# Reshaping a minibinder against an archaeal DUF1653 protein

Our target is an archaeal DUF1653 domain-containing protein.

Target sequence: MKIKVFGGLVHFKGKRYRAIIATTSQKRVIEIFKNKDIWMSLYEIRNYWTETVNKFEVALALSEPDTIFYTESFSYNKRNYIKLI

Starting minibinder: MSRVAKKLIRAILRLIGFLVPKLGEERKRALRERLSKISAEKVQEILIKLQEYVPIPPSPEEARRYREYAEKNAKENERIIEEIIDKVIRSN

Predicted structure:
């Protein structure tokens, strides 16, 4: 399967974030979040997640596949992404 | 139009459906045509800006409650959507 970079909305620890992940499918996005004890429903992934074309996001996510990067910023051009450990 | 650009436009229209639930099909089609004329990068910038305003309902039941609120605020939501689209398109 080809790796794609997905981005979307997530809620955890009382805040909403934009998150990105380089992985093979939206199903894998759900599994990766579940491994971090963050539940993502099919409803949420279907409605709020899609592939990103933002070059910064693509480069960052591809540097570590299957890794969640998240931010409080919804600004397209200035993103302070944090790796979720 | 690229496969990813088509997905971004669909995602925008889905988010707009949460903010303006009774937006008619003719107006959705006009929005789709308008978005298809700009770069995928600008389409995604619009998507990200819209995501700031959209609630994240955890279930279809809560989505129904957000729909009721959105219907009452549809005019303001339409104004916000148009302002975001115009700003991004003009930003060159």
């Amino acid at each position: 399967m080809k790796i794609k970079v997905f981005g979307g909305l997530v809620h955890f620890k009382g805040k909403r974030y934009r998150a990105i992940i380089a992985t093979t499918s939206q199903k894998r996005v759900i599994e990766i979040f579940k491994n971090k004890d963050i539940w993502m429903s099919l409803y949420e992934i279907r409605n709020y997640w899609t592939e990103t074309v933002n070059k910064f996001e693509v480069a960052l996510a591809l540097s570590e596949p299957d890794t969640i990067f998240y931010t409080e910023s919804f600004s397209y051009n200035k993103r302070n992404y944090i790796k979720l450990i | 139009m690229s496969r990813v650009a088509k997905k971004l436009i669909r995602a925008i229209l889905r988010l707009i459906g949460f903010l303006v639930p009774k937006l008619g099909e003719e107006r959705k089609r006009a929005l789709r045509e308008r978005l298809s004329k700009i770069s995928a990068e600008k389409v995604q910038e619009i998507l990200i800006k819209l995501q700031e305003y959209v609630p994240i309902p955890p279930s279809p039941e809560e989505a129904r409650r957000y729909r009721e609120y959105a219907e009452k605020n549809a005019k303001e939501n339409e104004r916000i959507i148009e302002e975001i689209i115009d700003k991004v398109i003009r930003s060159n």

Every structure and binding change we discuss is a computed prediction, unconfirmed by measurement.

## 1. p.Glu45Lys/p.Gln51Asn

We begin in the binder's helix 3. Glu45 rests against target Tyr76, while Gln51 packs on target Leu9 and Phe74 and hydrogen-bonds to target Arg16, Arg18 and Tyr48. Per the model, this pair probably lowers affinity sharply. No reliable pose emerges. Asparagine may fall short of its partners, but the charge reversal could equally be responsible.

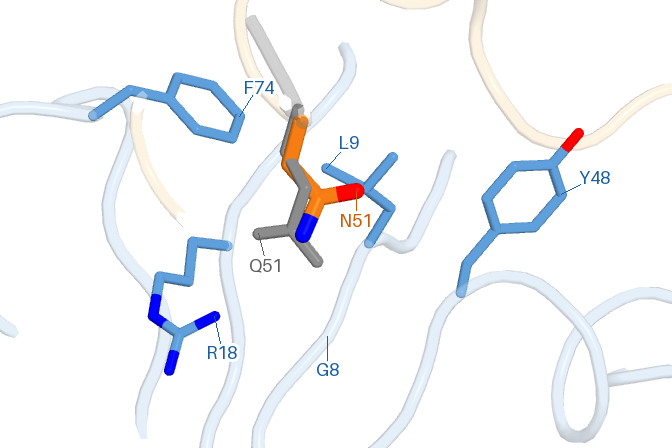
Here p.Gln51Asn is overlaid on the earlier pose, with the old side chain gray, the new one orange, and target residues including Leu9, Arg18 and Phe74 blue. These views use one predicted model apiece and draw its polar contacts as dashes; the text goes by what most predictions agree on, which may be fewer bonds.

## 2. p.Gln51Glu/p.Pro58Gly

Again we replace binder Gln51, the neighbor of target Arg18, along with Pro58, a loop residue grazing target Ser41. Versus the starting design, this mutant is probably the stronger binder, so we keep both substitutions.

Glu51 retains the packing and forms a salt bridge with target Arg18, while Gly58 makes no lasting contact. In the binder's loop, Val54 gains target Leu9, and Ile56 trades target Tyr48 for Val10. Charge pairing is a plausible explanation, though a more flexible loop may contribute.

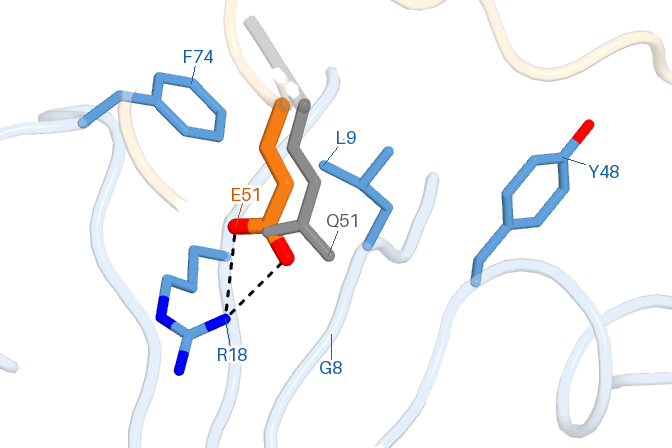
We see p.Gln51Glu beside target Leu9, Arg18 and Phe74.

## 3. p.Ile48Val

Binder Ile48, in helix 3, lies against target Arg18, Phe74 and Tyr76. This mutant, set against the best design so far, is predicted to bind far more weakly. The model cannot place it with confidence. Valine is just one carbon smaller, which suggests that this aromatic patch needs filling closely.

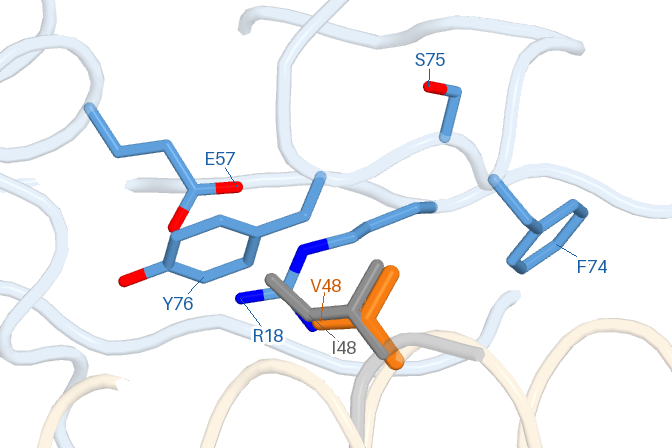
This is p.Ile48Val among target Arg18, Phe74 and Tyr76.

## 4. p.Arg3Gln/p.Ile56Thr

In helix 1, binder Arg3 forms a salt bridge with the target's Glu51, close to the like-charged target Lys4. Binder Ile56 packs on target Leu9, Val10 and Arg16. Relative to the best design so far, these substitutions make a much poorer predicted binder. The pose changes, and neither new residue holds a contact. Losing either the charge pair or the hydrophobic packing could explain that.

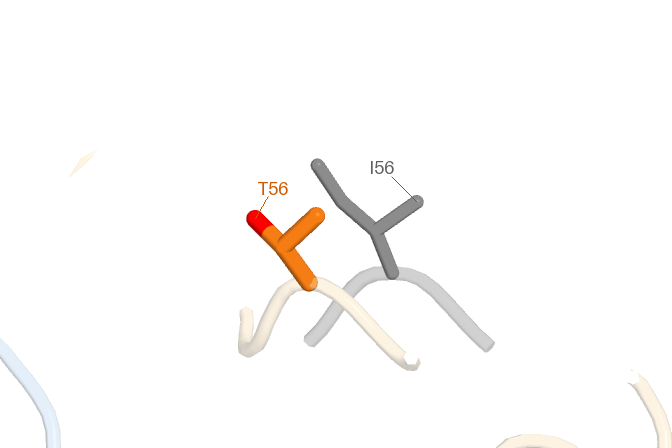
For p.Ile56Thr, the old binder is overlaid on the new pose, with no target residue near enough to draw.

## 5. p.Glu45Gln

Now we remove just the charge of binder Glu45, which leans on target Tyr76. The model says this probably reduces affinity greatly. Gln45 still touches that tyrosine, but the binder's Glu51, Val54 and Ile56 lose packing on target Arg18, Leu9 and Val10, respectively. The charge seems to matter, although the local contact does not tell us why.

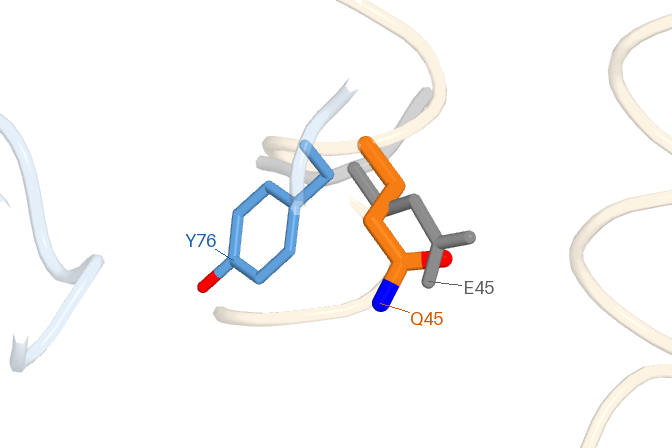
Here p.Glu45Gln sits next to target Tyr76.

## 6. p.Glu41Leu/p.Glu45Leu

Two helix 3 glutamates become hydrophobic: binder Glu41, which skims target Val53 and Tyr76, and Glu45, which packs on the latter. Versus the best design so far, this mutant is probably much the weaker binder. It docks differently, with neither leucine engaged. That fits a preference for glutamate at 45, without isolating it.

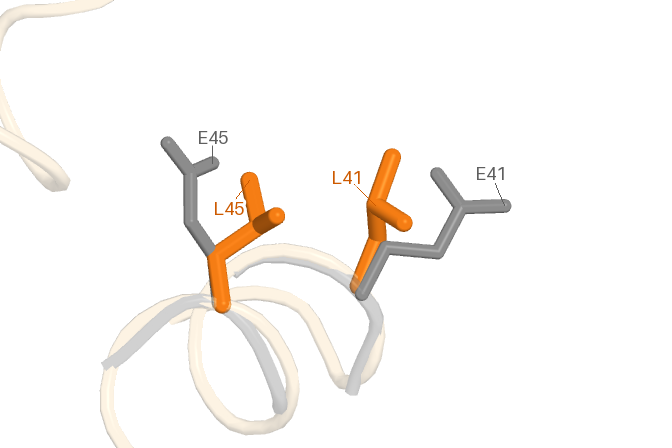
For p.Glu41Leu/p.Glu45Leu, the old binder is overlaid on the new pose, with no target residue in range.

## 7. p.Glu41Asn/p.Glu51Ala

We change binder Glu41, that light contact, together with binder Glu51, the partner of target Arg18. Set against the best design so far, the mutant is a far weaker binder in the prediction. It has no dependable pose. Alanine cannot form the salt bridge, which is the likelier culprit.

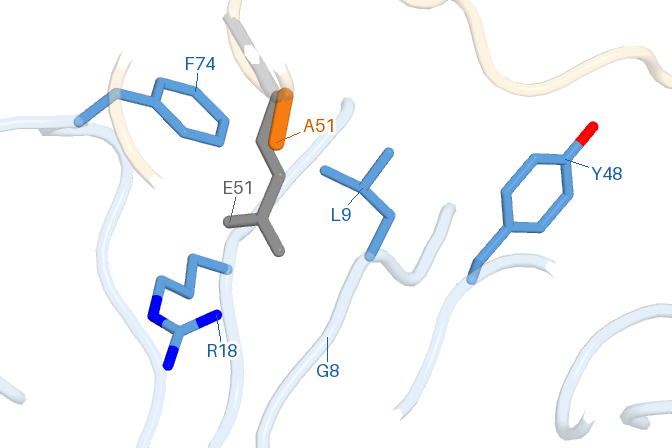
We see p.Glu51Ala overlaid on the earlier pose near target Leu9, Arg18 and Phe74.

## 8. p.Lys49Glu/p.Glu51Ala

This time the loss of binder Glu51 accompanies a charge reversal at Lys49, a helix 3 residue brushing target Phe74. Relative to the best design so far, the pair gives a much poorer modelled binder. Glu49 packs on target Ser75 and Tyr76 and hydrogen-bonds to the tyrosine's backbone, but Ala51 keeps only target Phe74. Apparently the new contacts cannot replace the salt bridge.

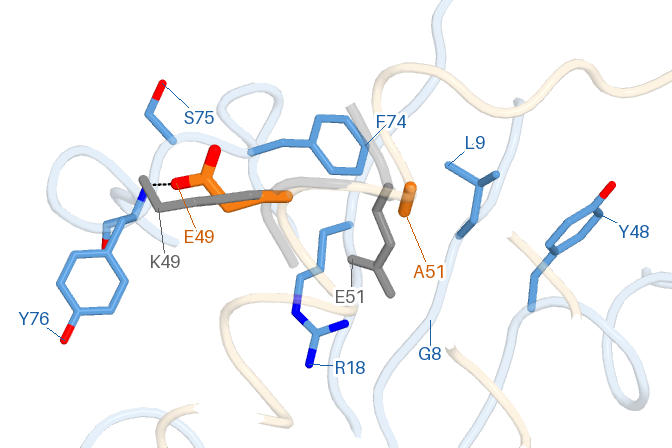
This is p.Lys49Glu/p.Glu51Ala beside target Arg18, Phe74, Ser75 and Tyr76.

## 9. p.Glu51Ser/p.Ile56Val

Here we shorten two binder residues that share target Leu9: the salt-bridging Glu51 and the loop's Ile56. Per the model, affinity probably drops steeply. Neither replacement keeps a stable contact, and the start of helix 1 loses packing too. Both may simply lack reach, but we cannot separate their effects.

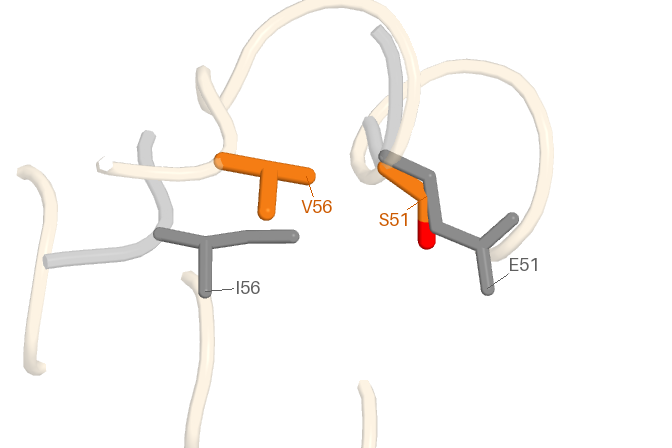
For p.Glu51Ser/p.Ile56Val, the old binder is overlaid on the new pose, with no target residue close enough to show.

## 10. p.Arg3Met/p.Leu15Glu

Back in helix 1, binder Arg3 pairs with the target's Glu51, and binder Leu15 covers target Tyr48. Versus the best design so far, this mutant is probably far weaker. We get no trustworthy pose. Removing a salt bridge and putting a charge against an aromatic ring could each be costly.

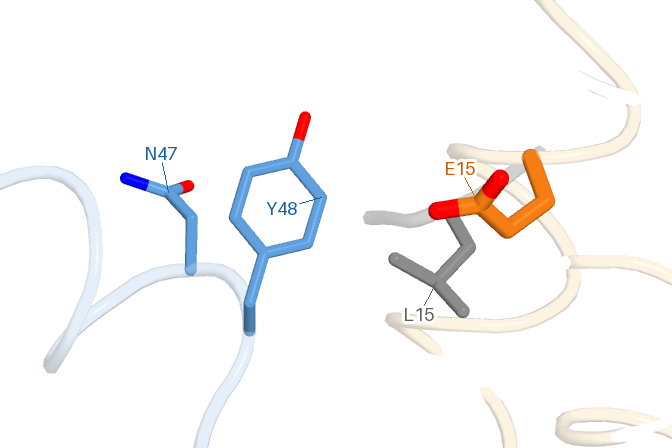
Here p.Leu15Glu appears with target Asn47 and Tyr48.

## 11. p.Ala11Tyr/p.Val54Ala

Binder Ala11, in helix 1, touches target Thr50. Binder Val54 packs on target Leu9, and its backbone hydrogen-bonds to target Arg16. Set against the best design so far, the mutant is expected to bind much more weakly. Its placement is uncertain. Tyrosine may crowd a small space, while alanine may leave a gap.

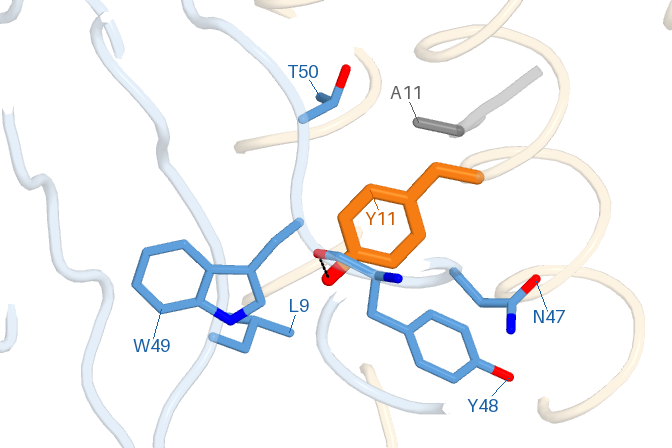
We see p.Ala11Tyr among target Asn47, Tyr48, Trp49 and Thr50.

## 12. p.Leu8Glu/p.Glu45Gln

Binder Leu8 meets target Val53 from helix 1, and binder Glu45 meets target Tyr76. Relative to the best design so far, these substitutions make a far poorer predicted binder, with no convincing pose. A charge probably suits that valine badly, but p.Glu45Gln already causes a large loss alone, so we learn little about position 8.

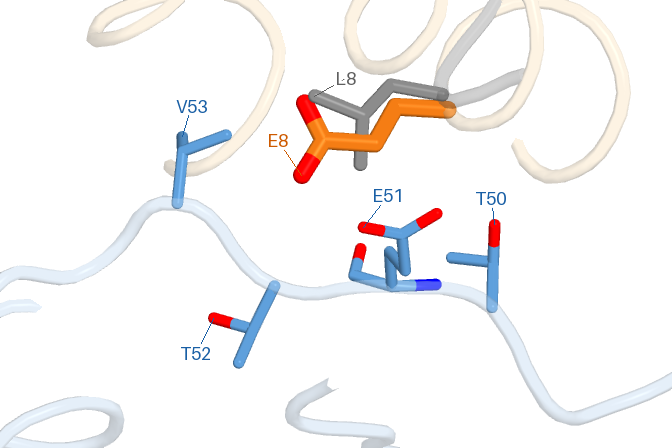
This is p.Leu8Glu overlaid on the earlier pose near target Thr50 and Val53.

## 13. p.Glu51Ser/p.Tyr69Glu

We replace binder Glu51, paired with target Arg18, and helix 4's Tyr69, which has no regular target contact. According to the model, this probably lowers affinity substantially. Glu69 stays unengaged, Ser51 only grazes target Leu9, Arg16 and Phe74, and the binder's loop rearranges its contacts. Once more, a short, neutral side chain seems inadequate at 51.

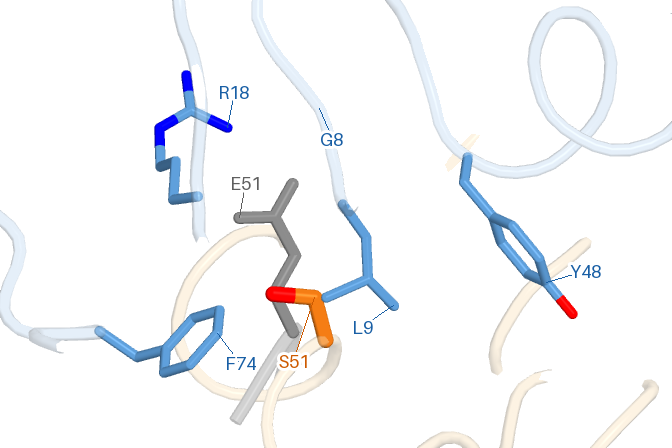
Here p.Glu51Ser faces target Leu9, Arg18 and Phe74.

## 14. p.Phe18Met/p.Gln44Leu

Binder Phe18, in helix 1, lies on target Asn47 and Tyr48. Gln44, in helix 3, packs on target Thr52, Val53 and Tyr76, hydrogen-bonding to the threonine and the valine's backbone. Versus the best design so far, this mutant is probably much weaker. The pose shifts and both positions disengage. Leucine's side chain cannot make those hydrogen bonds, though losing the aromatic ring may also count.

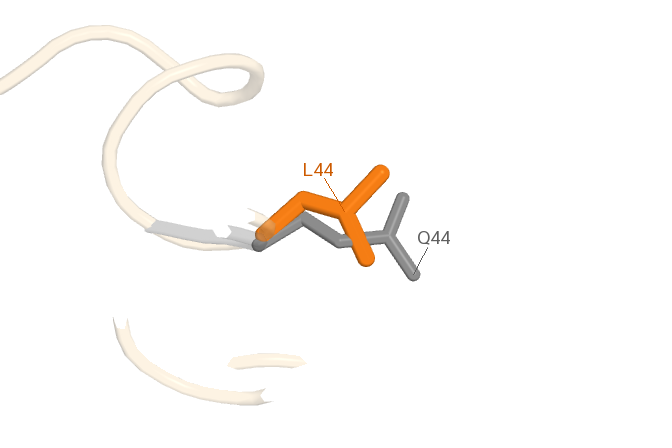
For p.Gln44Leu, the old binder is overlaid on the new pose, with no target residue nearby.

## 15. p.Ala11Val/p.Arg14Asn

These neighbors on the binder's helix 1 touch the target lightly: Ala11 at target Thr50, Arg14 at target Asn47. Set against the best design so far, the mutant is a stronger predicted binder, and we carry both substitutions forward.

Val11 adds packing on target Tyr48. Asn14 also reaches that ring and hydrogen-bonds to both the side chain and backbone of target Asn47, although binder Phe18 loses its contact there. Modest extra bulk and a compact amide seem to suit this surface, but neither is tested alone.

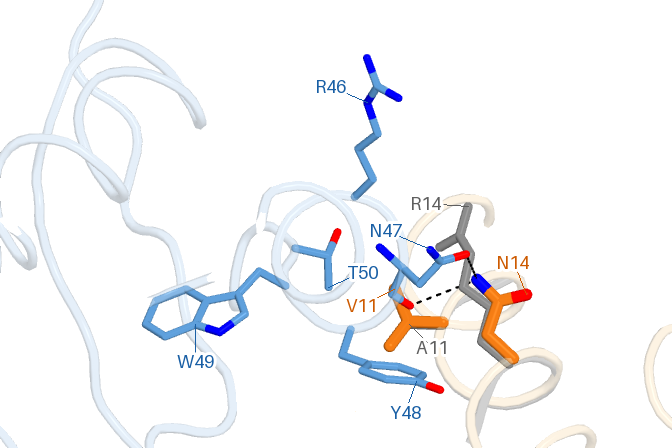
We see p.Ala11Val/p.Arg14Asn against target Asn47, Tyr48 and Thr50.

## 16. p.Ile48Arg

Binder Ile48 now packs on target Arg18, Phe74, Ser75 and Tyr76. Relative to the best design so far, arginine here makes a far poorer modelled binder. No credible pose appears. A long, positive side chain probably fits badly and repels target Arg18.

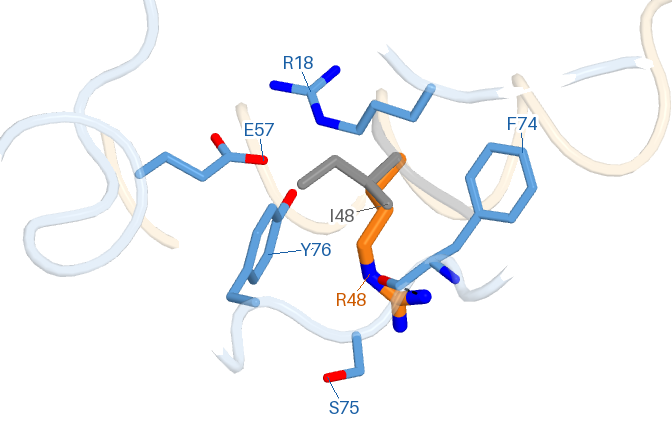
This is p.Ile48Arg amid target Arg18, Glu57, Phe74 and Tyr76.

## 17. p.Glu52Gly

At the end of helix 3, binder Glu52 touches target Phe74, and its backbone hydrogen-bonds to target Arg16. Per the model, glycine probably boosts affinity, so we keep it. The backbone bond survives and the side-chain packing disappears. The contacts do not explain the gain; perhaps glycine eases the turn into the loop.

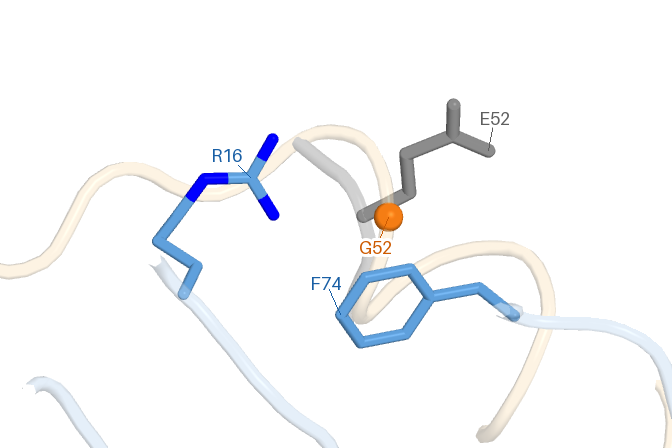
Here p.Glu52Gly lies near target Arg16 and Phe74.

## 18. p.Ile48Val

We revisit valine at binder Ile48, which sits on target Arg18, Phe74, Ser75 and Tyr76. Versus the best design so far, this mutant is probably the weaker binder, though the penalty is smaller than before. Val48 keeps three partners but loses target Tyr76, suggesting that isoleucine's extra carbon supplies useful reach.

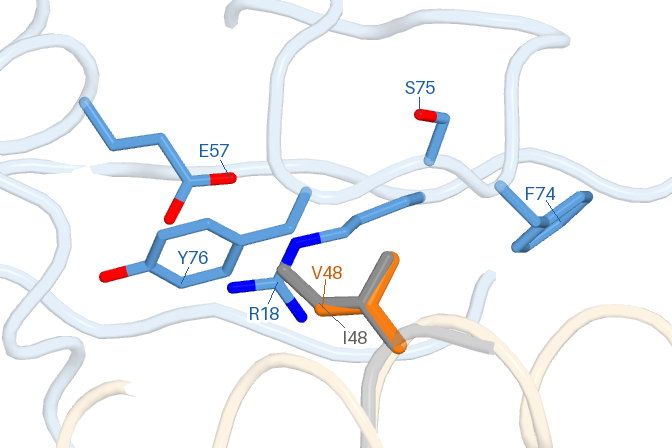
We see p.Ile48Val with target Arg18, Phe74, Ser75 and Tyr76.

## 19. p.Ala40Glu

Binder Ala40, early in helix 3, packs on target Val53. Set against the best design so far, the mutant is predicted to bind about equally well, and we retain alanine. Glu40 only skims the valine, so this contact appears to contribute little.

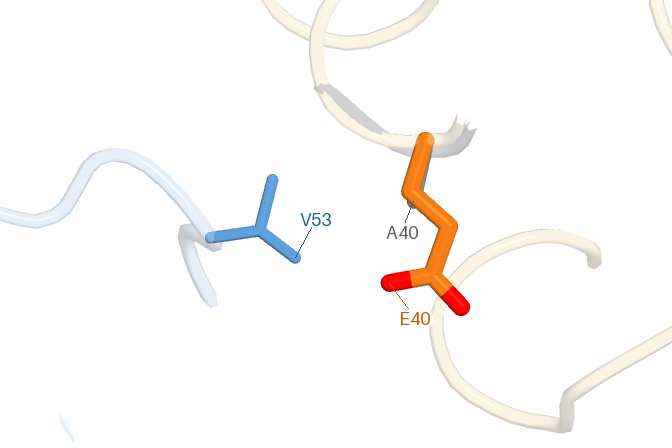
This is p.Ala40Glu beside target Val53.

## What this target wants

Our best design is mutant 17, carrying p.Ala11Val/p.Arg14Asn/p.Gln51Glu/p.Glu52Gly/p.Pro58Gly. It is predicted to bind far better than the starting design, with a confidently modelled interface.

Final sequence: MSRVAKKLIRVILNLIGFLVPKLGEERKRALRERLSKISAEKVQEILIKLEGYVPIPGSPEEARRYREYAEKNAKENERIIEEIIDKVIRSN

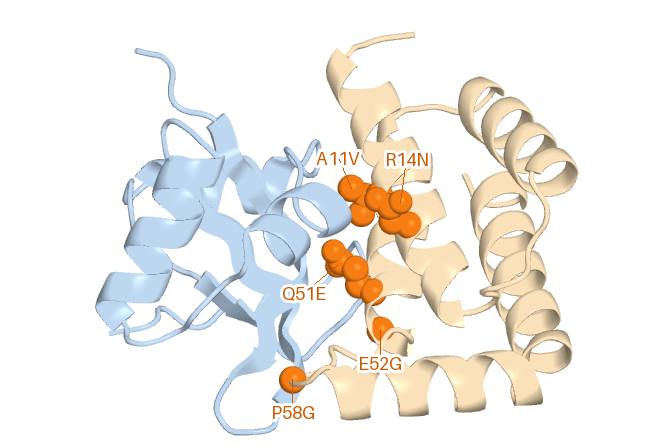
The whole final complex shows the target pale blue, the binder pale orange, and side chains that differ from the start as orange spheres.

On the binder's helix 3, the predictions favor isoleucine at 48 against target Phe74 and Tyr76, glutamate at 45, and glycine over glutamate at 52. Paired substitutions also point to glutamate at 51 for target Arg18, and a hydrogen-bonding glutamine at 44 for target Thr52 and Val53.

Elsewhere our evidence comes only from pairs. The predictions favor valine at binder position 11 and asparagine at 14 against target Asn47 and Tyr48, with Arg3 keeping its salt bridge. They also favor hydrophobic side chains at binder positions 8 and 15, and at 54 and 56 over target Leu9.

The model's advice, then, is to avoid shrinking or charging binder position 48, neutralizing 45 or 51, or trading the hydrophobic contacts for charged or smaller side chains.